Biochemist: This site on the accessory Sec system protein Asp3 is mostly loop, with greasy side chains scattered among charges and exposed backbone. How does a helical minibinder cover the former while satisfying the latter?

Target: MIKIKENESRRIYWGDTVLADYLWGSTIQATAQGSVQFQNPLMPSGQVLKTWYSQTNFGATRQIPSLSLLKREQDYELVITMEATPAHTVMVEIVFKDRFGEVIGRRVTAEGRLPFTYPDQAYAYEVRLLSAGMQEFVFHYFTIQPISSEGAEVLA

Starting binder: GEYERLKRELDRKAERRARKAVREGNVQGALDELRDAMQEIFEEEDIDSDDLNDLYFFALRRFPEYLAQQ

This is the structural model for those sequences.
């Protein structure tokens, strides 16, 4: 039996870019504890609002990745803590890439939870926020935690 | 224990890869090799996700520190 330990998950916050840049037409404000308020009633649907990376070009960017390694063929759940107006208008997407940078899969949801299996061929992954008609949102953080098939059985 | 053993092993790997980076003039290649080695270790070891995260980012930060010492 594999158990998920509460409060042991690493929280992934927006990051430092919120302090440096505004998107065209957007108001972005950092709040205490690393949360971000984002407002743009004119934002087109489908626009990528933010991307986090598991791999960066360290020599060129001096940035270390904000996402950790995942074990291949293991099940995980991404849980995002965010409030959007209207509800469910910011989608979260995870994109899997092979060693050559080619996309080999993706999962997306407008819900607050995104179960996925880290693919056998995955070398890196990205997490993205996408607009689906949002006018504003407050983003706090997300977590990625391993889950077990036994957890699904318990819920039944 | 096992966590401390892995931490020492990853610290040594970070140092070796930093020296290799300088010796061969290829920082990204050496970092990619370190990342690949950590991936293999973490998939072979029964390590929880919080310890994995701590060890991964520890080693990832030690690598540039060792580069600066070269």

Structural biologist: It starts with its second and third helices against the target, combining hydrophobic contacts with hydrogen bonds. Every structure and outcome here is a prediction, with no measured affinity behind it.

Biochemist: Each trial mutates the best design so far, beginning with Q39M+F42Y. Both binder residues touch target L69; Q39 also bonds to target L70's backbone, and F42 to K71's. What happens?

Structural biologist: The pair is predicted to diminish binding. Y42 lies along target L69, L70 and K71, but both backbone bonds disappear. Methionine cannot replace glutamine's polar amide, which may contribute.

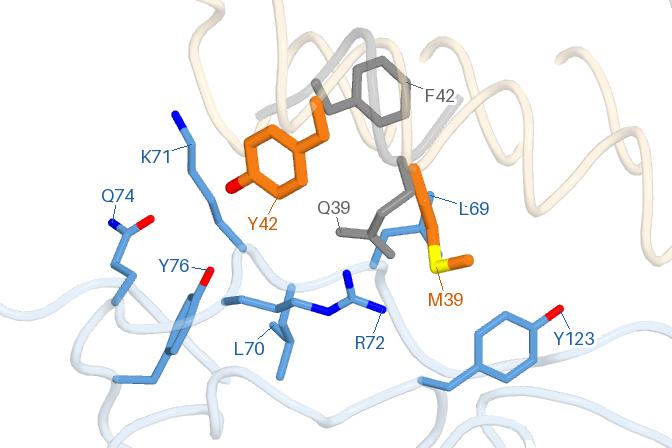
Q39M+F42Y near target L69, L70 and K71, with old side chains gray, new ones orange and target residues blue. In every panel, a dashed line is a polar contact in that particular model; the text goes by what most predictions agree on, which may be fewer bonds.

Biochemist: I47Q+D48Y changes the loop between those helices, where I47 grazes target K71 and D48 has no lasting partner.

Structural biologist: It is predicted to be very damaging. Y48 reaches target P146, binder S49 loses that contact, and Q47 finds nothing. The contacts hardly explain so large a drop.

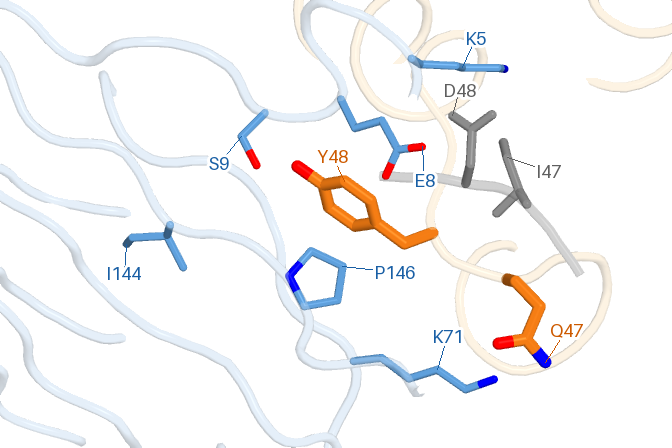
I47Q+D48Y near target K71 and P146.

Biochemist: What about E43D+E45N? E43 touches target K71 and holds R72 by a salt bridge and a backbone bond, while E45 bonds to K71 through its own backbone.

Structural biologist: These mutations are predicted to be damaging. Both backbone bonds survive, but the salt bridge and side-chain contact with target K71 go. Aspartate may be too short.

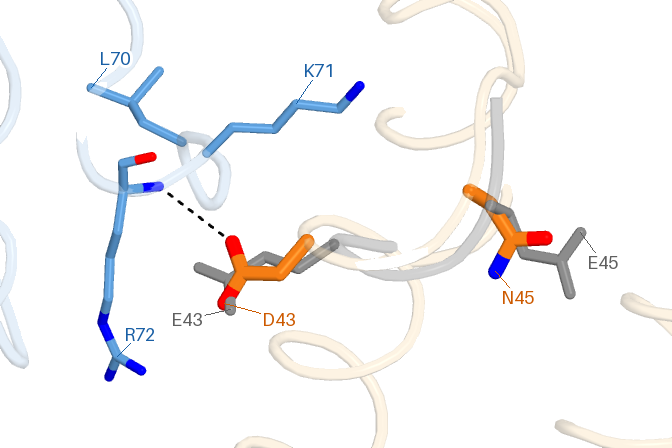
E43D+E45N beside target K71 and R72.

Biochemist: Suppose E43D comes with R35Q instead. In helix 2, R35 rests against target L69 and bonds to Y123's backbone.

Structural biologist: R35Q+E43D is predicted to diminish binding sharply. No reliable pose emerges, so I can only suspect that shortening both side chains weakens too many polar anchors.

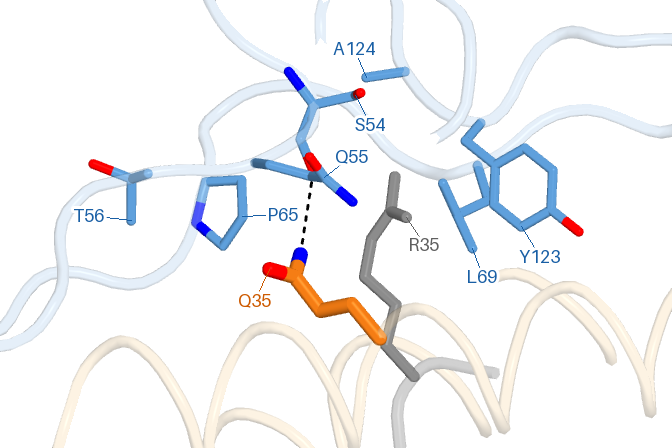
R35Q near target L69 and Y123.

Biochemist: In helix 3, D50 brushes target E8, S9 and R10, and R61 leans on target I64. How does D50Y+R61M fare?

Structural biologist: It is predicted to be severely damaging. The binder's placement becomes uncertain, leaving no contacts to show which lost charge or new side chain matters.

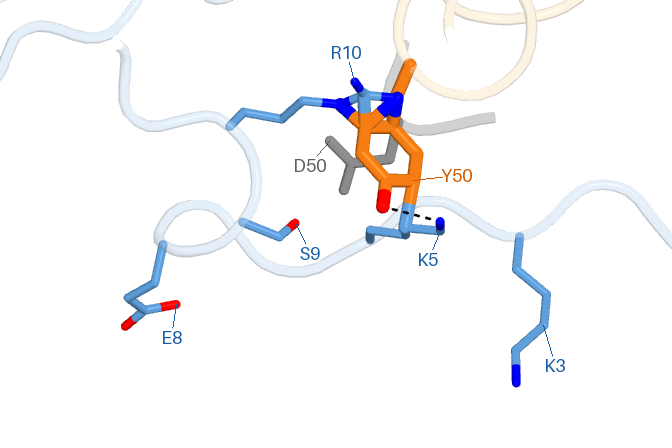
D50Y near target E8, S9 and R10.

Biochemist: R35Q+F42Y alters two helix 2 residues that share target L69. And the result?

Structural biologist: That combination is predicted to diminish binding greatly, with no trustworthy pose. Glutamine lacks arginine's reach and charge, although the tyrosine's part is unresolved.

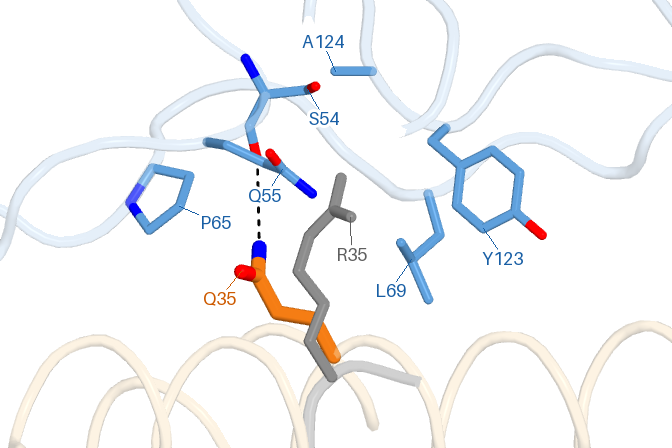
R35Q with target S54, L69 and Y123.

Biochemist: And R35Q+R61A, replacing the arginines that contact target Y123 and I64?

Structural biologist: This is predicted to be highly damaging too, and the pose is again unreliable. R35Q recurs with different partners, which implicates it without isolating it.

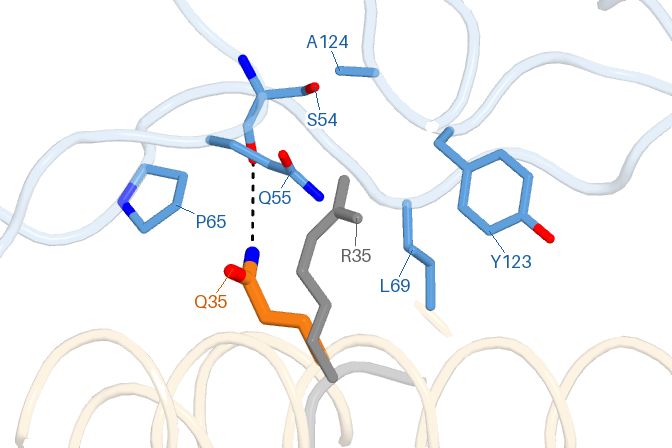
R35Q among target Q55, L69 and Y123.

Biochemist: Take I47K+F57L. I47 skims target K71, while F57 in helix 3 lies against target R10, L67 and S68.

Structural biologist: The change is predicted to diminish binding substantially. K47 still only skims target K71, and L57 has no persistent contact. A broad ring probably spans a surface that leucine cannot, though K47 could also cost something.

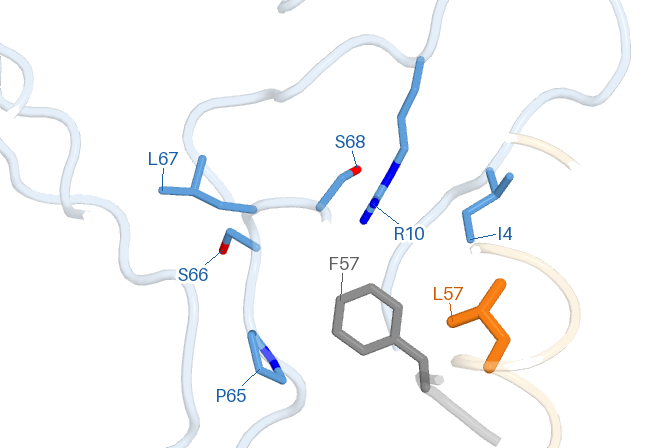
F57L near target R10, L67 and S68.

Biochemist: S49P146 contact aside, helix 3 also meets target F58 through P64. What if both binder positions change, in S49E+P64I?

Structural biologist: That is predicted to be damaging. E49 keeps target P146, and the isoleucine touches target F58 and I64, but binder F42 and E45 lose their bonds to target K71. Those losses may outweigh the added packing.

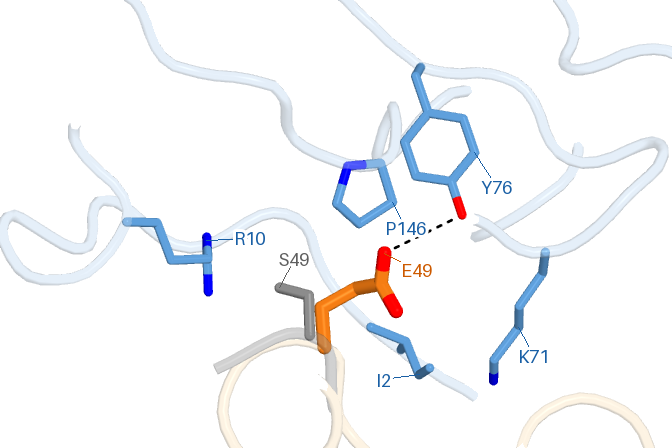
S49E near target K71 and P146.

Biochemist: L31F+F42Y sits entirely in helix 2, where L31 touches target F58, and F42 contacts target L69 and K71.

Structural biologist: It is predicted to boost binding. F31 reaches target F58, I64 and P65, Y42 covers L69 through K71, and binder R35 gains a bond to target S54. The larger ring at 31 plausibly fills the hydrophobic patch better, but neither mutation is tested alone. Both carry forward.

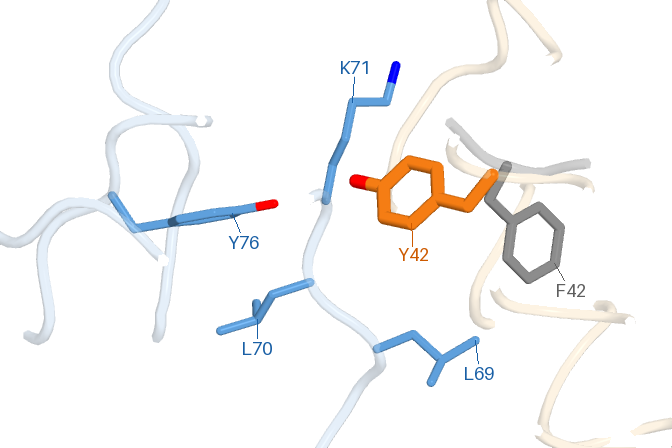
F42Y against target L69, L70 and K71.

Biochemist: From that design, R35A+Y42F? R35 now bonds to target S54 and Y123, and Y42 lines that L69 loop.

Structural biologist: The pair is predicted to be strongly damaging. F42 keeps the same neighbours, whereas A35 loses contact and binder D36 lets go of target R99 and its bond to Y123. That points toward the missing arginine.

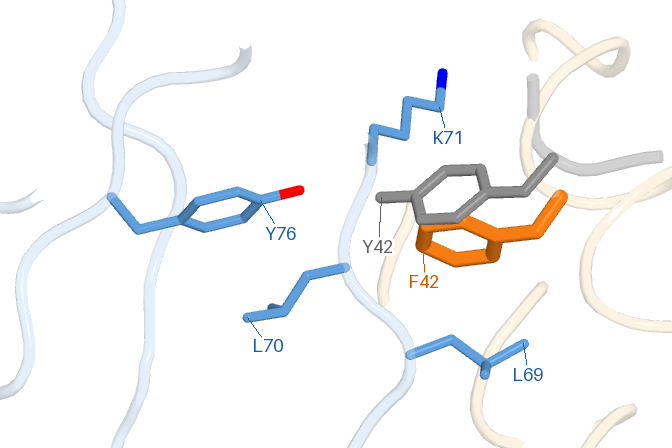
Y42F against target L69, L70 and K71.

Biochemist: What does L52F+P64Y do in helix 3? L52 contacts target L69, and P64 target F58.

Structural biologist: It is predicted to be advantageous, and both mutations are kept. F52 stays on target L69, Y64 meets F58 and R62, and binder V27 also reaches R62. Broader rings may cover more surface, and replacing proline may steady the helix; the credit cannot be divided.

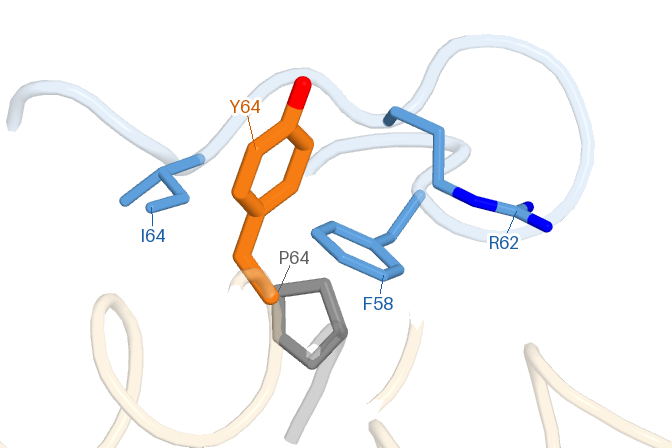
P64Y beside target F58 and R62.

Biochemist: Building on that, consider E43R+Y64F. E43 touches target K71 and bonds to R72's backbone, and Y64 has the contacts you just described.

Structural biologist: This is predicted to diminish binding markedly. F64 keeps its neighbours and adds target Q63 and I64, but R43 disengages. Repulsion from target K71 and R72 seems likely, although the missing hydroxyl could matter too.

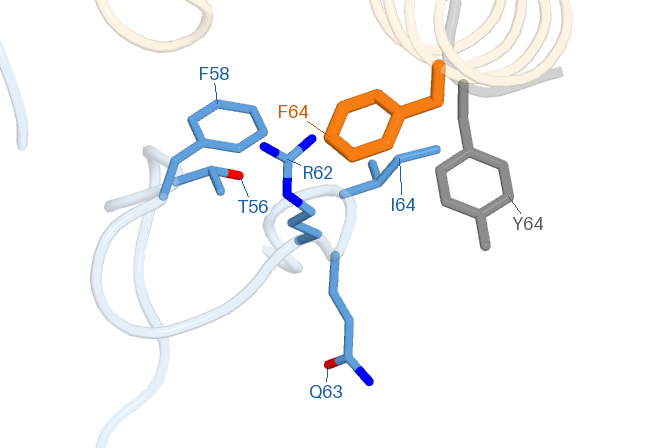
Y64F near target F58, R62, Q63 and I64.

Biochemist: F31 sits against target F58 and P65, and Y56 in helix 3 against target S68 and L69. How about F31K+Y56I?

Structural biologist: It is predicted to be very damaging, and no dependable pose remains. Presumably a charge suits the hydrophobic patch poorly, and isoleucine covers less than tyrosine.

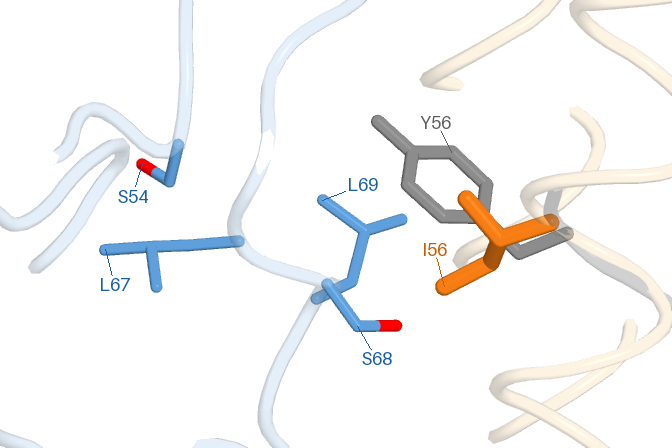
Y56I near target S68 and L69, with the variant laid onto the earlier design's pose.

Biochemist: M38K+Y42A involves M38, which just brushes target L69, and Y42, stretched along target L69 through K71.

Structural biologist: Together they are predicted to diminish binding steeply. The model cannot place the binder confidently. Removing a ring and adding a charge may spoil the greasy enclosure around target L69.

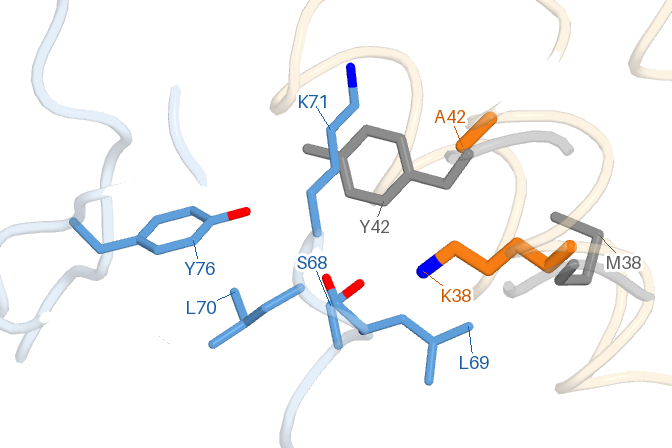
M38K+Y42A near target L69, L70 and K71, with the variant laid onto the earlier design's pose.

Biochemist: And D48N+Y56K? Loop residue D48 now touches target K5, and Y56 still covers target S68 and L69.

Structural biologist: That is predicted to be severely damaging, with the pose unresolved. As with isoleucine at 56, losing the ring is a plausible cause, but so is neutralising an acid beside a lysine.

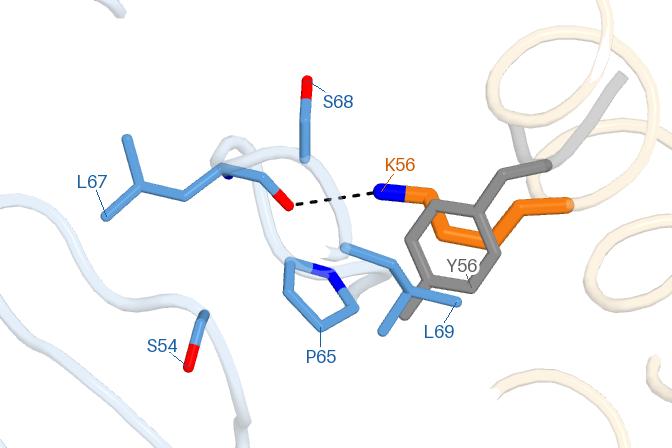
Y56K near target S68 and L69.

Biochemist: Q28 in helix 2 bonds to the backbone of target F58 and G59, a turn from F31 on target F58 and P65. What of Q28T+F31I?

Structural biologist: It is predicted to diminish binding heavily. T28 touches target F58 without those bonds, I31 merely grazes target T56, and binder V27 loses target F58, G59 and R62. The shorter, branched side chains apparently cannot hold this end together.

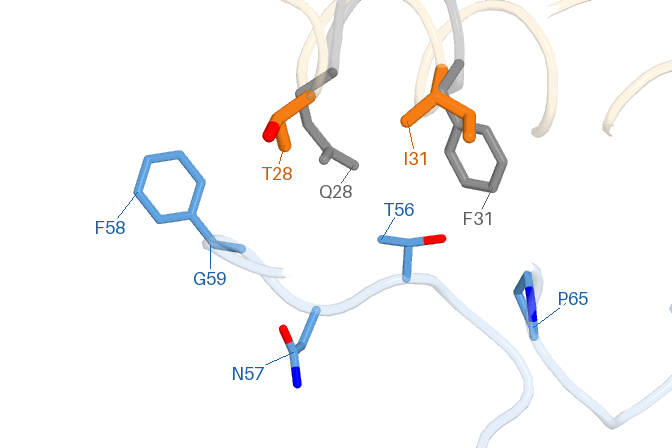
Q28T+F31I near target T56, F58, G59 and P65.

Biochemist: Y3Q+D36F involves helices 1 and 2. Y3 touches target E6 and bonds to N7, while D36 both touches and bonds to target Y123.

Structural biologist: The mutations are predicted to be damaging. Q3 loses contact, and F36 stays against target Y123 but cannot hydrogen-bond. Ring contact seemingly fails to repay the lost polar interactions.

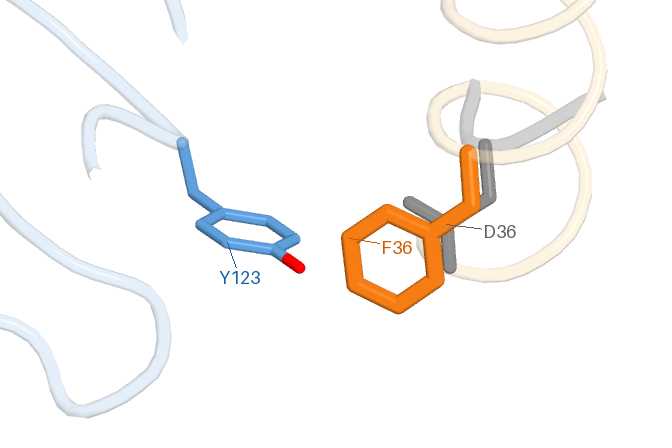
D36F beside target Y123.

Biochemist: What about R35F+F63W? R35 bonds to target S54 and Y123 and touches Q55 and L69, while F63 in helix 3 meets target F58.

Structural biologist: They are predicted to diminish binding drastically. W63 keeps target F58, and F35 touches all the arginine's partners but makes no hydrogen bonds. Alongside the glutamine and alanine variants, this suggests position 35 needs both reach and hydrogen-bond donors.

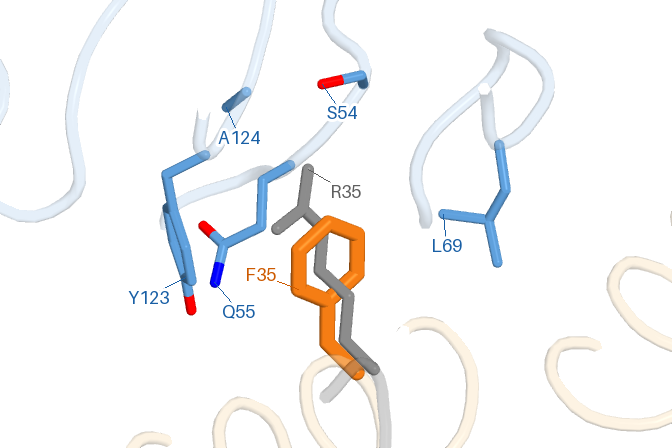
R35F among target S54, Q55, L69 and Y123.

Biochemist: Which design comes out best overall?

Structural biologist: The one carrying L31F+F42Y+L52F+P64Y. It is predicted to bind far better than the start, with a confidently modelled interface.

Final binder: GEYERLKRELDRKAERRARKAVREGNVQGAFDELRDAMQEIYEEEDIDSDDFNDLYFFALRRFYEYLAQQ

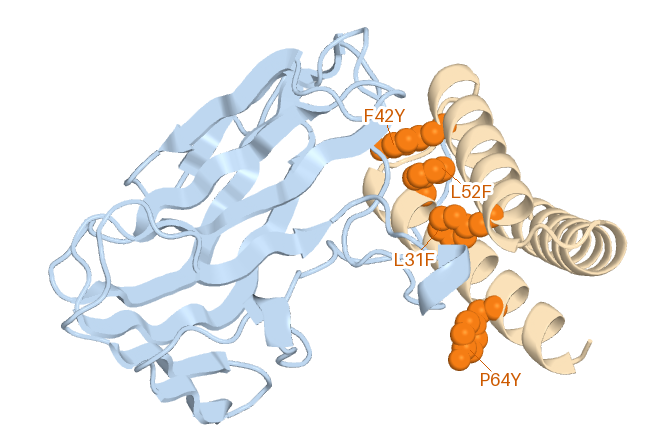
The final complex, with the target pale blue, the binder pale orange and side chains that differ from the start as orange spheres.

Biochemist: So what does this target want?

Structural biologist: The predictions favor aromatic cover over two regions: binder F31, F63 and Y64 around target F58, and binder Y42, F52, Y56 and F57 along target L67 through K71. They also favor long polar side chains that reach exposed backbone: binder Q28 to target F58 and G59, R35 to S54 and Y123, Q39 to L70, and E43 to R72. Binder D36 adds a hydrogen bond to target Y123.

They disfavor shrinking the rings, putting lysine against the hydrophobic patches, placing a positive charge opposite target K71 and R72, and trading hydrogen bonds for bulk. Because every trial pairs mutations, each single-position preference remains an inference.